# Antibody substitutions at the surface of a DivIVA domain protein

Target, a DivIVA domain protein from Streptosporangiaceae: MFRPARFGMGYHEDEVDAFLDRVVATLRGTAEHPLTAQDVRDAMFTTVVLRTGYAIDEVDALLAEIAGLLERHGTPPCRQAVKRA

Starting antibody Fv: VH: EVQLVESGGDLVKPGGSLKLSCAASGFTFSDFDFSWVRQTPDKRLEWVATIRKDGGTTYYPDTVKGRFTISRDNAKNTLYLQMSSLKSEDTAMYYCTRGGSEDSEGDYEIHYWGQGTSVTVSS VL: NIMMTQSPSSLAVSAGEKVTMNCKSSQSEKLLKIISMRIAWYQQKPGQSPKLLIYWISNRYSGVPDRFTGSGSGTDFTLTISSVQTEDLAVYYCHQAVLFFERTFGGGTKLEIK

Structure prediction before any mutation:
């Protein structure tokens, strides 16, 4: 997904992956606690140096795109409350 | 068989209002999301509104937000588009649309289009 | 805002020739991979409403002849007609939806038969 960090700091991969899982659930309308655009802009991750992390610039760019999407349309309502209940 | 029949298109002056209807039959209306898509005289297709089945959550592009309102009456199997503050660039053929069969992935592809109703905004 | 840039705007070919038309999405490849983008192609013959040809990038809709092929990678998608027939005279539109948030059509490619 993201390139490995080159000669230095990257974001902690598991933390980024867990946050993106919450983003996917939010966008699909299945999240218990949906993220807002501001939640995505405020996301913070542990940085790592001595192990492989995600390239910070690539993660930040993607989260900015997601925040823009959520800002334009708002957080989706929960699909399962409507369809499966 | 699935049928979508639009009506209410007319010639109106700039600044005017118009309400379009789409009568649906051949399926359970309340199970589906619906959209309006318009085709301008230069043949470009533009999405203008979506209404979800979940009690009427709606989405609009910036070009019509604040001027158009999509609504549905599940008891009458009818979709509506209320248009106000009409501009010459709103001149188009307006199509009622529905997606395919639904499961957990949603209906993004448009499987059914009505025949359209023509709206002309001109002095 | 999502944009689909479609090219060419028009083309004319002889019956039996191969035709390729293209769409490019303005969304990043990374976003597309995360949220499962759906790309479709629609055909509109003169005087008719559009009809679905291709969904999920490459799947032919029911009743669509084998000469129509959809493909794509990254942000670039193509519709190919392997041997154009006279009844293929139409405008072709690509379409992108990101869930139920945004729906965007390409500007269309008008196919004429010489």
């Amino acid at each position: 997904m993201f390139r490995p960090a080159r000669f230095g700091m990257g974001y902690h991969e598991d933390e980024v992956d867990a946050f993106l899982d919450r983003v996917v659930a939010t966008l699909r309308g299945t999240a218990e606690h949906p993220l807002t655009a501001q939640d995505v802009r405020d996301a913070m991750f542990t940085t790592v140096v001595l192990r492989t992390g995600y390239a910070i610039d690539e993660v930040d760019a993607l989260l900015a795109e997601i925040a823009g999407l959520l800002e334009r349309h708002g957080t989706p309502p929960c699909r399962q409350a409507v369809k499966r209940a | 068989e699935v049928q979508l029949v639009e009506s209410g298109g007319d010639l109106v002056k700039p600044g005017g209002s118009l309400k379009l209807s789409c009568a649906a039959s051949g399926f359970t209306f309340s199970d589906f999301d619906f959209s309006w898509v318009r085709q301008t005289p230069d043949k470009r297709l533009e999405w203008v509104a979506t209404i979800r089945k979940d009690g009427g959550t709606t989405y609009y592009p910036d070009t019509v937000k604040g001027r158009f309102t999509i609504s549905r009456d599940n008891a009458k199997n009818t979709l509506y588009l209320q248009m106000s503050s009409l501009k010459s660039e709103d001149t188009a053929m307006y199509y009622c649309t529905r997606g395919g069969s639904e499961d957990s992935e949603g209906d993004y592809e448009i499987h059914y289009w009505g025949q359209g109703t023509s709206v002309t905004v001109s002095s | 805002n999502i944009m689909m840039t479609q090219s060419p705007s028009s083309l004319a070919v002889s019956a039996g020739e191969k035709v390729t038309m293209n769409c490019k999405s303005s969304q990043s490849e990374k976003l597309l991979k995360i949220i499962s983008m759906r790309i479709a192609w629609y055909q509109q013959k003169p005087g008719q409403s559009p009809k679905l040809l291709i969904y999920w990038i490459s799947n032919r809709y029911s009743g669509v002849p084998d000469r129509f092929t959809g493909s794509g990678s990254g942000t670039d998608f193509t519709l190919t007609i392997s041997s154009v027939q006279t009844e293929d005279l139409a405008v072709y539109y690509c379409h992108q939806a990101v869930l139920f948030f945004e729906r965007t059509f390409g500007g269309g490619t008008k196919l004429e038969i010489k």

The site combines nonpolar helical residues (including Leu20, Val24, Leu27, Ile66 and Leu69) with polar ones (Arg28, Glu58, Glu65 and His73). Loops contribute Met1, Phe2, Pro76, Pro77 and Arg79, among others.

Binder residues are labelled heavy or light and numbered sequentially along each chain; unlabelled residues belong to the target. All structures and outcomes are computed, and the interface score behind each comparison has not been checked by experiment.

## 1. Light I34V + light L99M

These substitutions shorten a CDR-L1 side chain and replace a branched CDR-L3 one. The starting design cannot be placed reliably on the target, so its contacts are unknown.

The score is essentially unchanged, and the start remains the working design. The variant's placement is also uncertain.

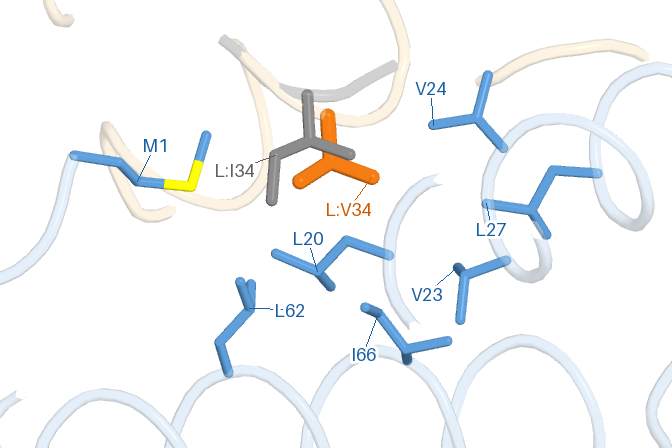
Light I34V near target Leu20, Val24 and Ile66, with the old side chain gray, the new one orange and target residues blue. Here and below, any dashes link polar atoms that lie close in one sampled model; the description keeps to bonds found in a majority of the models.

## 2. Heavy R52D + light F100Y

This trial reverses a CDR-H2 charge and adds a hydroxyl in CDR-L3. Neither original residue has assignable contacts.

The pair is superior by the score and enters the working design. Light Tyr100 lies against Arg79, while heavy Asp52 only grazes Pro77. Removing a positive charge near the Arg79 loop may help, but the two contributions cannot be separated.

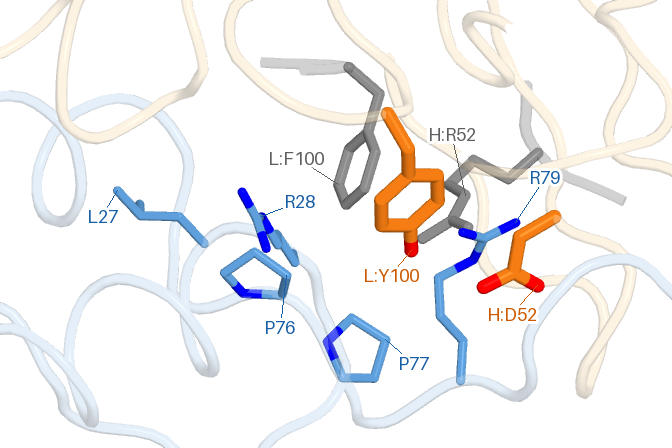
Light F100Y and heavy R52D with target Leu27, Arg28, Pro77 and Arg79.

## 3. Light Q27N

Light Gln27, in marginal contact with Glu65 from CDR-L1, loses one methylene.

The substitution is predicted to strengthen binding and is kept. Light Asn27 hydrogen-bonds to Glu65. The shorter amide probably meets the carboxylate well enough to outweigh two losses: the hydrogen bond from heavy Lys53 to the Gln80 backbone and the packing of light Val98 against Leu69.

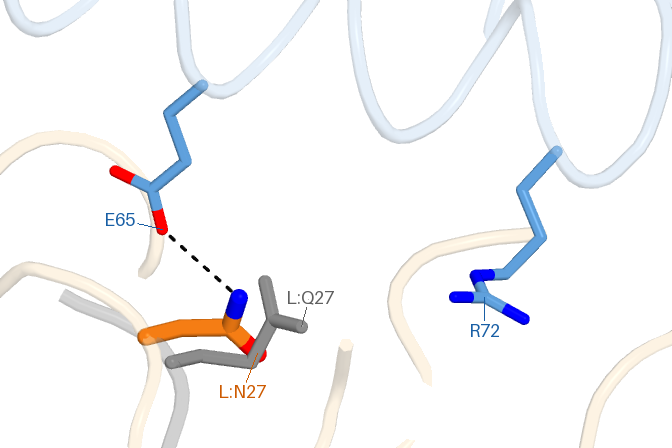
Light Q27N with target Glu65 and Arg72.

## 4. Heavy T57D + light R38Q

Heavy Thr57 in CDR-H2 rests on Pro77, and light Arg38 in CDR-L1 sits near the similarly charged Arg28.

The modelled interaction gets much weaker, and both substitutions are dropped. Although an apparent repulsion is removed, the antibody no longer has a reliable placement, so contacts cannot identify the cause.

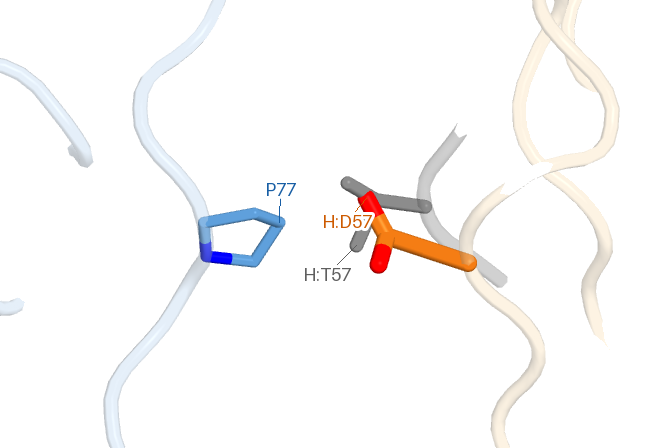
Heavy T57D with target Pro77.

## 5. Heavy D52Y + light L31M

Heavy Asp52 has no consistent partner, whereas light Leu31 in CDR-L1 lies against Glu65.

This variant is inferior by the score and is set aside. Heavy Tyr52 reaches Arg79, light Met31 adds Ile66 and light Val98 regains Leu69. However, light Asn27 loses its Glu65 hydrogen bond and light Leu99 leaves His73, which may cost more than the new packing supplies.

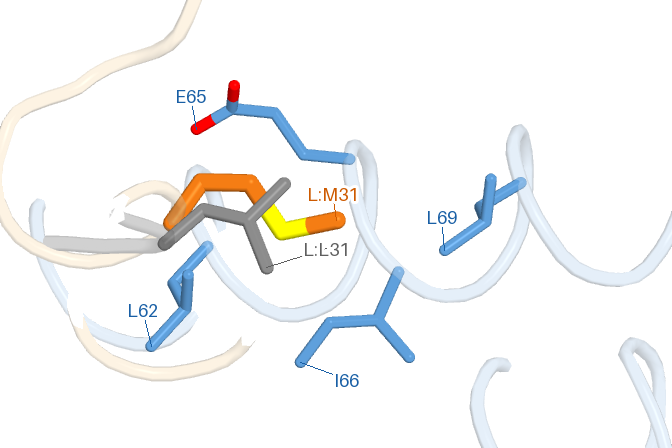
Light L31M with target Leu62, Glu65, Ile66 and Leu69.

## 6. Light Y100W + light E102L

In CDR-L3, light Tyr100 contacts Arg28, Gly29, Pro76 and Arg79, while light Glu102 just brushes His73.

Together the substitutions are predicted to boost binding, and both are carried forward. Light Trp100 lies against Arg28 and Arg79 and makes a backbone-to-backbone hydrogen bond with Leu27. Light Leu102 meets His73 as light Phe101 leaves it. The indole may position the loop backbone, and leucine may cover the histidine ring better than glutamate does.

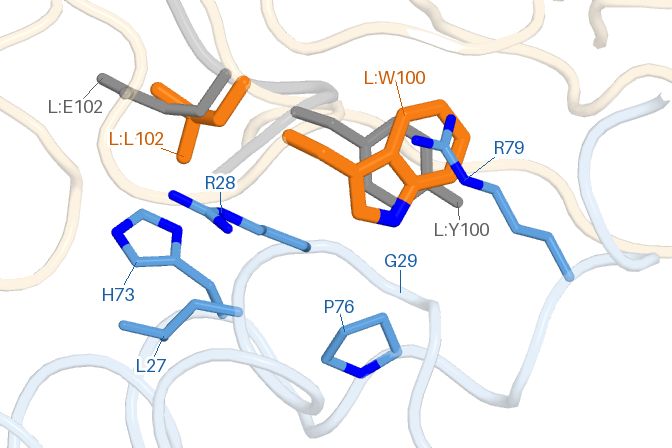
Light Y100W and light E102L with target Leu27, Arg28, His73 and Arg79.

## 7. Heavy E102D + light F101L

Heavy Glu102 in CDR-H3 touches Val82, and light Phe101 rests on Pro76.

The variant is predicted to bind more weakly and is discarded. Heavy Asp102 has no lasting contact, while light Leu101 touches His73 and Pro76. Despite extra packing around Pro77 and Arg79, light Leu99 loses His73, and light Trp100 loses Arg28 and its Leu27 hydrogen bond. A disturbed CDR-L3 is one plausible cause.

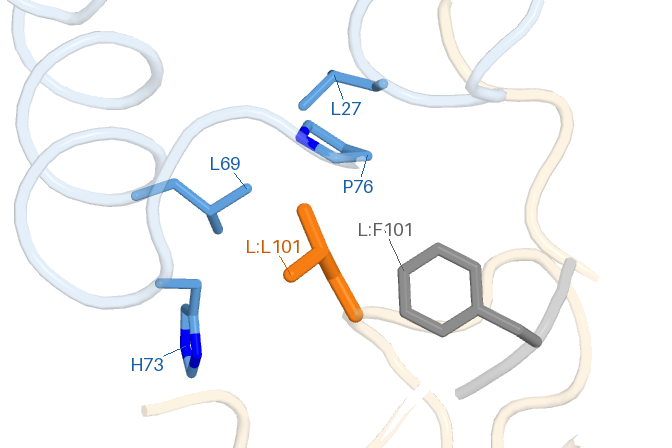
Light F101L with target Leu27, His73 and Pro76, the old binder superimposed on the new pose.

## 8. Heavy T57D + light I34L

Heavy Thr57 contacts Pro77, and light Ile34 contacts Val24.

The modelled interaction gets stronger, so both join the working design. Heavy Asp57 retains Pro77, while light Leu34 spans Met1, Leu20 and Val24, suggesting that leucine's branching better fits this hydrophobic patch. Since heavy T57D is tolerated here, light R38Q becomes the likelier source of the loss in trial 4.

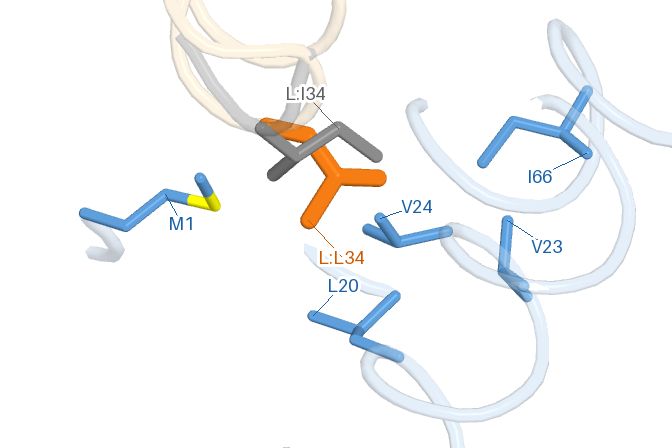
Light I34L with target Met1, Leu20 and Val24.

## 9. Light V98N + light W100Y

Light Val98 in CDR-L3 skims Leu27 and Leu69. Light Trp100 hydrogen-bonds to the Leu27 backbone and contacts Arg28, Pro76 and Arg79.

The pair is predicted to diminish binding and is not retained. Light Asn98 scarcely reaches Arg28. Light Tyr100 keeps the packing and adds Gly29, but bonds to the backbone of Pro77 instead of Leu27. Light Leu99 loses His73 and Pro76, so rearrangement of this loop may outweigh gains elsewhere.

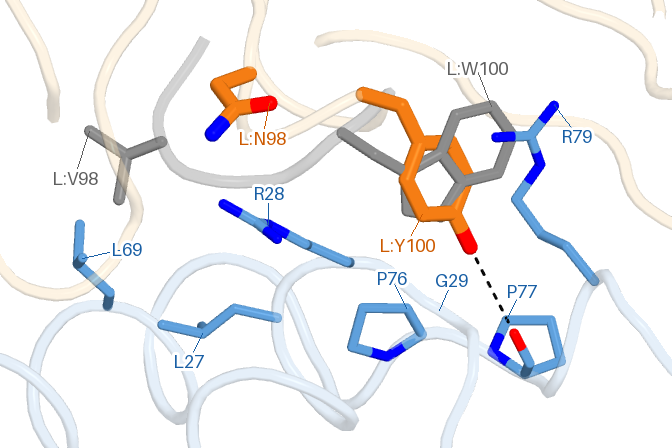
Light W100Y and light V98N with target Leu27, Arg28, Pro77 and Arg79.

## 10. Heavy E102I + light W100Y

Heavy Glu102 now lacks a stable contact, while light Trp100 bridges Leu27 and Arg28 to Pro76 and Arg79.

By the score the variant is inferior, leaving the working design unchanged. Heavy Ile102 gains Arg79 and Gln80, light Tyr100 preserves the tryptophan's contacts and adds Gly29, and light Phe101 gains His73. These contacts do not explain the decline.

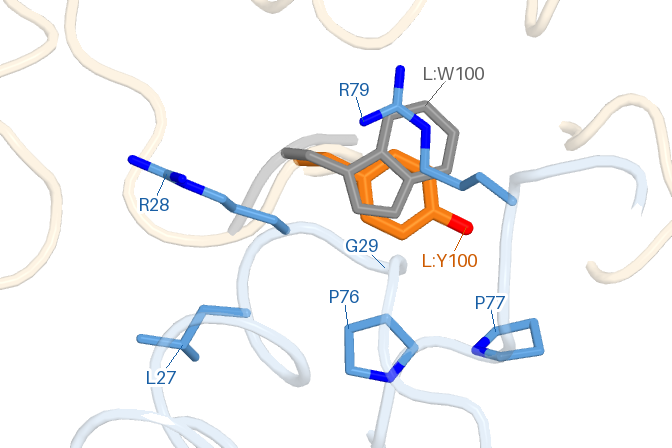
Light W100Y with target Leu27, Arg28, Gly29, Pro76 and Arg79.

## 11. Light N27Q + light L102P

Light Asn27 hydrogen-bonds to Glu65, and light Leu102 lies against His73.

The substitutions are predicted to weaken binding and are dropped. The antibody shifts: light Gln27 contacts Leu69 instead of Glu65, and light Pro102 retains His73. Some neighbours gain contacts, but light Lys30 loses Leu62 and light Leu99 loses His73 and Pro76. The longer amide probably contributes, consistent with trial 3, and proline may also constrain CDR-L3.

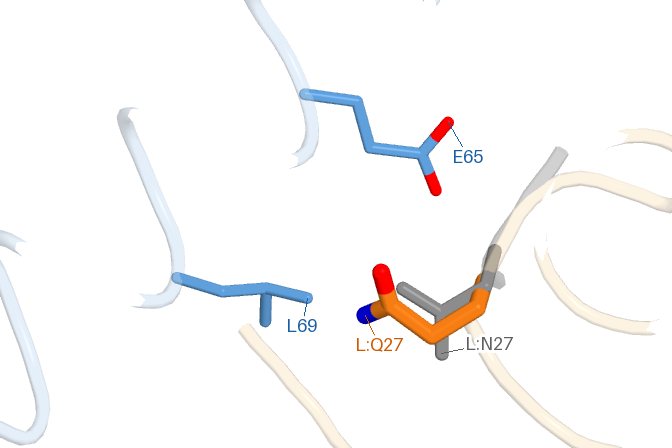
Light N27Q with target Glu65 and Leu69.

## 12. Light A97V

Light Ala97 in CDR-L3 makes no persistent target contact.

With valine, the modelled interaction gets weaker, so alanine stays. Light Val97 also lacks a partner, yet the hydrogen bond between light Trp100 and Leu27 disappears. The added bulk probably acts indirectly through loop shape.

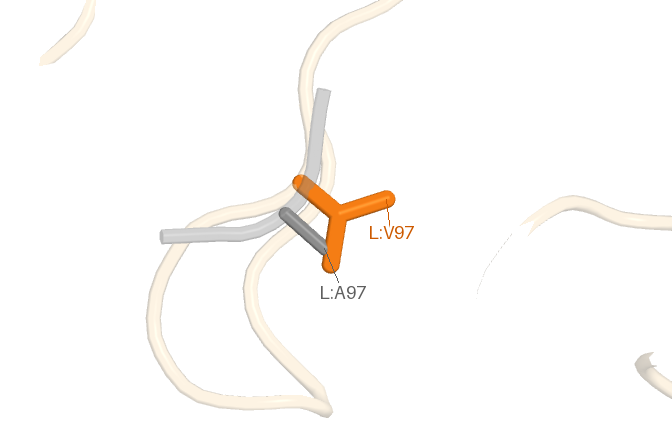
Light A97V, with no target residue near enough to draw.

## 13. Light R38W

Light Arg38 places its positive charge near that of target Arg28.

The tryptophan variant is predicted to bind more weakly and is set aside. Light Trp38 lies against Arg28, and heavy Tyr59 gains Pro77. These seemingly favorable changes leave the result unexplained; with trial 4, it suggests that the binder's arginine has another role, perhaps supporting loop conformation.

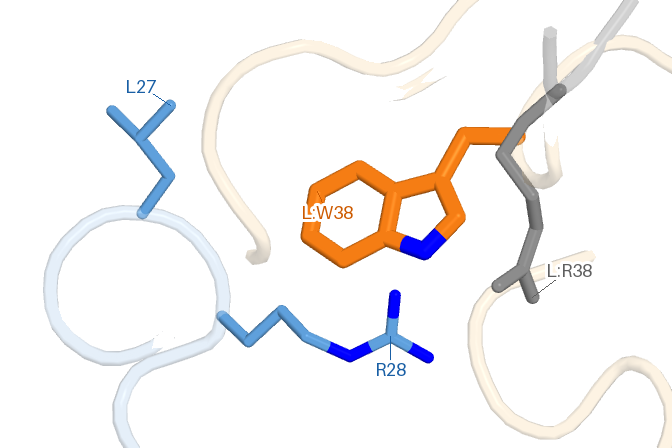
Light R38W with target Leu27 and Arg28.

## 14. Light L99V + light W100Y

Light Leu99 spans Leu27, His73 and Pro76. Adjacent light Trp100 engages Leu27, Arg28, Pro76 and Arg79.

The combination is far inferior by the score and is discarded. Light Val99 retains only Leu27, light Tyr100 retains only Arg79, and light Leu31 loses Ile66. Shrinking both neighbours likely loosens much of the CDR-L3 packing.

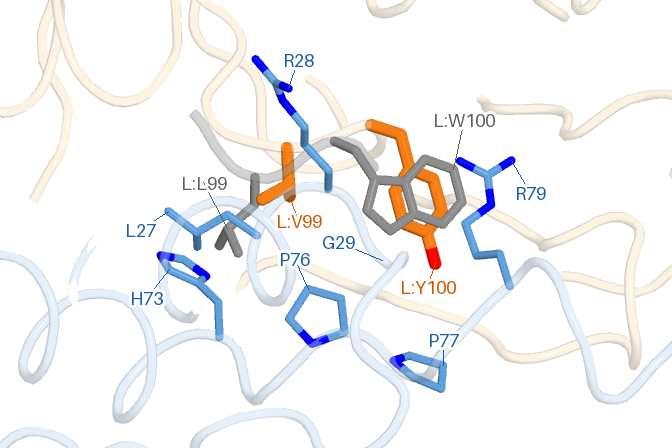
Light W100Y and light L99V with target Leu27, His73, Pro76 and Arg79.

## 15. Light R38W + light V98N

Light Arg38 lies near Arg28, and light Val98 makes glancing contact with Leu27 and Leu69.

This pair is predicted to diminish binding sharply, and neither is kept. The antibody moves, leaving both new residues without stable partners. Heavy Asp57 loses Pro77, light Ile2 loses Leu69 and light Leu99 loses His73. The decline exceeds that of light R38W alone, suggesting that polar asparagine is poorly suited beside the target's leucines in this combination.

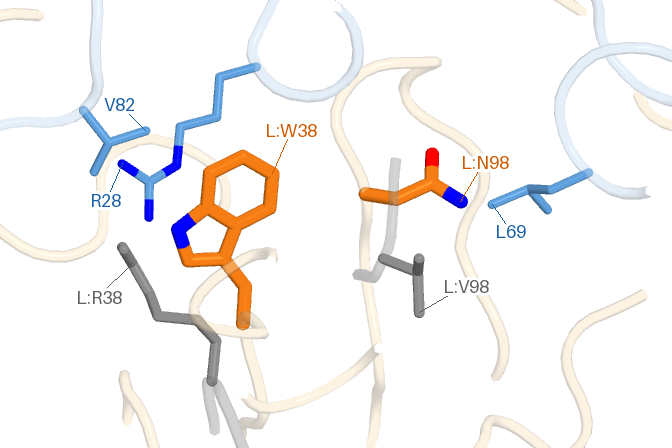
Light R38W and light V98N with target Arg28, Leu69 and Val82.

## 16. Light K33R + light W100Y

Light Lys33 in CDR-L1 grazes Met1. Light Trp100 holds its Leu27 hydrogen bond and contacts Arg28, Pro76 and Arg79.

The modelled interaction gets weaker, and the working design stands. Light Arg33 still only grazes Met1, whereas light Tyr100 loses Arg28 and the hydrogen bond, making the aromatic substitution the likelier cause.

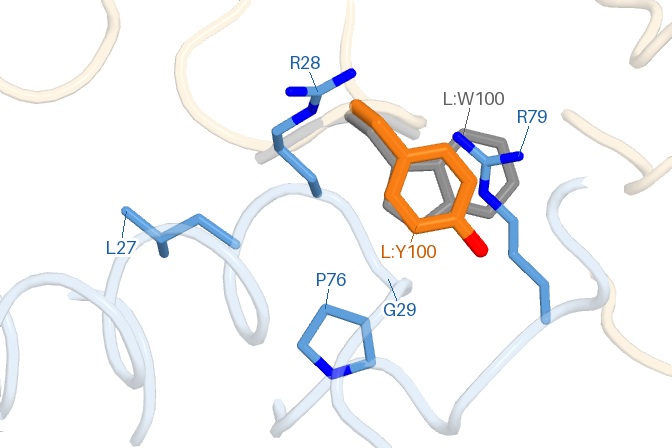
Light W100Y with target Leu27, Arg28, Pro76 and Arg79.

## 17. Light L99V

Light Leu99, which contacts Leu27, His73 and Pro76, is shortened on its own.

Valine is predicted to weaken binding and is not adopted. It reaches only Leu27, while light Leu31 loses Ile66 and light Trp100 loses its hydrogen bond. Leucine's reach appears to help seat the loop. The larger decline in trial 14 implies an additional cost from light W100Y.

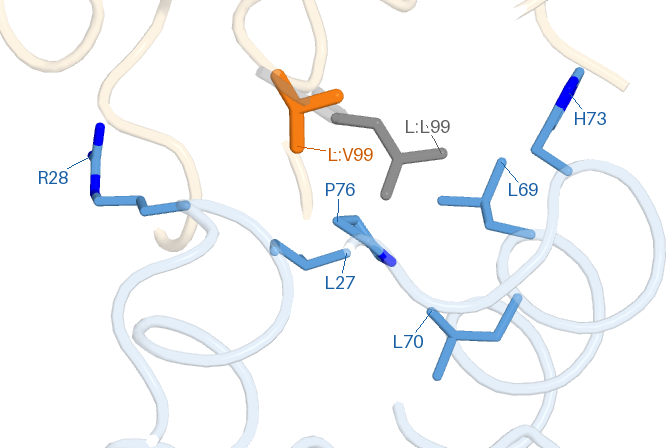
Light L99V with target Leu27, His73 and Pro76.

## Final design and what the predictions favor

The best design comes from trial 8 and is far superior to the start by the score, with a confidently modelled interface. It carries heavy R52D + T57D and light Q27N + I34L + F100W + E102L.

Final sequence: VH: EVQLVESGGDLVKPGGSLKLSCAASGFTFSDFDFSWVRQTPDKRLEWVATIDKDGGDTYYPDTVKGRFTISRDNAKNTLYLQMSSLKSEDTAMYYCTRGGSEDSEGDYEIHYWGQGTSVTVSS VL: NIMMTQSPSSLAVSAGEKVTMNCKSSNSEKLLKLISMRIAWYQQKPGQSPKLLIYWISNRYSGVPDRFTGSGSGTDFTLTISSVQTEDLAVYYCHQAVLWFLRTFGGGTKLEIK

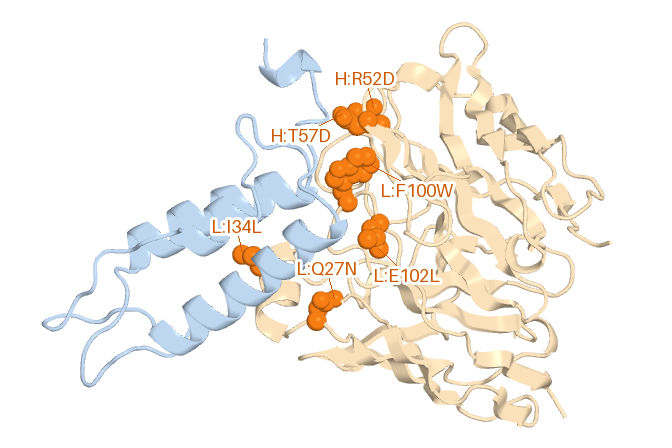
The final complex, with the target pale blue, the binder pale orange and side chains that differ from the start as orange spheres.

The predictions favor an interface carried mainly by the light chain. In CDR-L3, they favor leucine's reach at light 99 and tryptophan's broad ring at light 100, with its backbone bonded to Leu27. Nonpolar light Phe101 and light Leu102 cover Pro76 and His73.

In CDR-L1, they favor a short amide at light 27 facing Glu65, which light Ser28 also hydrogen-bonds. Light Leu31 and light Leu34 supply hydrophobic packing. Complementary charges pair light Lys30 with Glu58 and heavy Asp33 with Arg79, while heavy Asp57 and heavy Tyr59 rest on the target's prolines. Of the retained substitutions, only light Q27N is tested alone.

The predictions disfavor shrinking light Leu99 or light Trp100, enlarging light Ala97, introducing asparagine at light 98, and replacing light Arg38 merely to relieve an apparent repulsion. Added contacts tend not to help when they displace light Leu99 from His73 or break the hydrogen bonds to Glu65 and Leu27.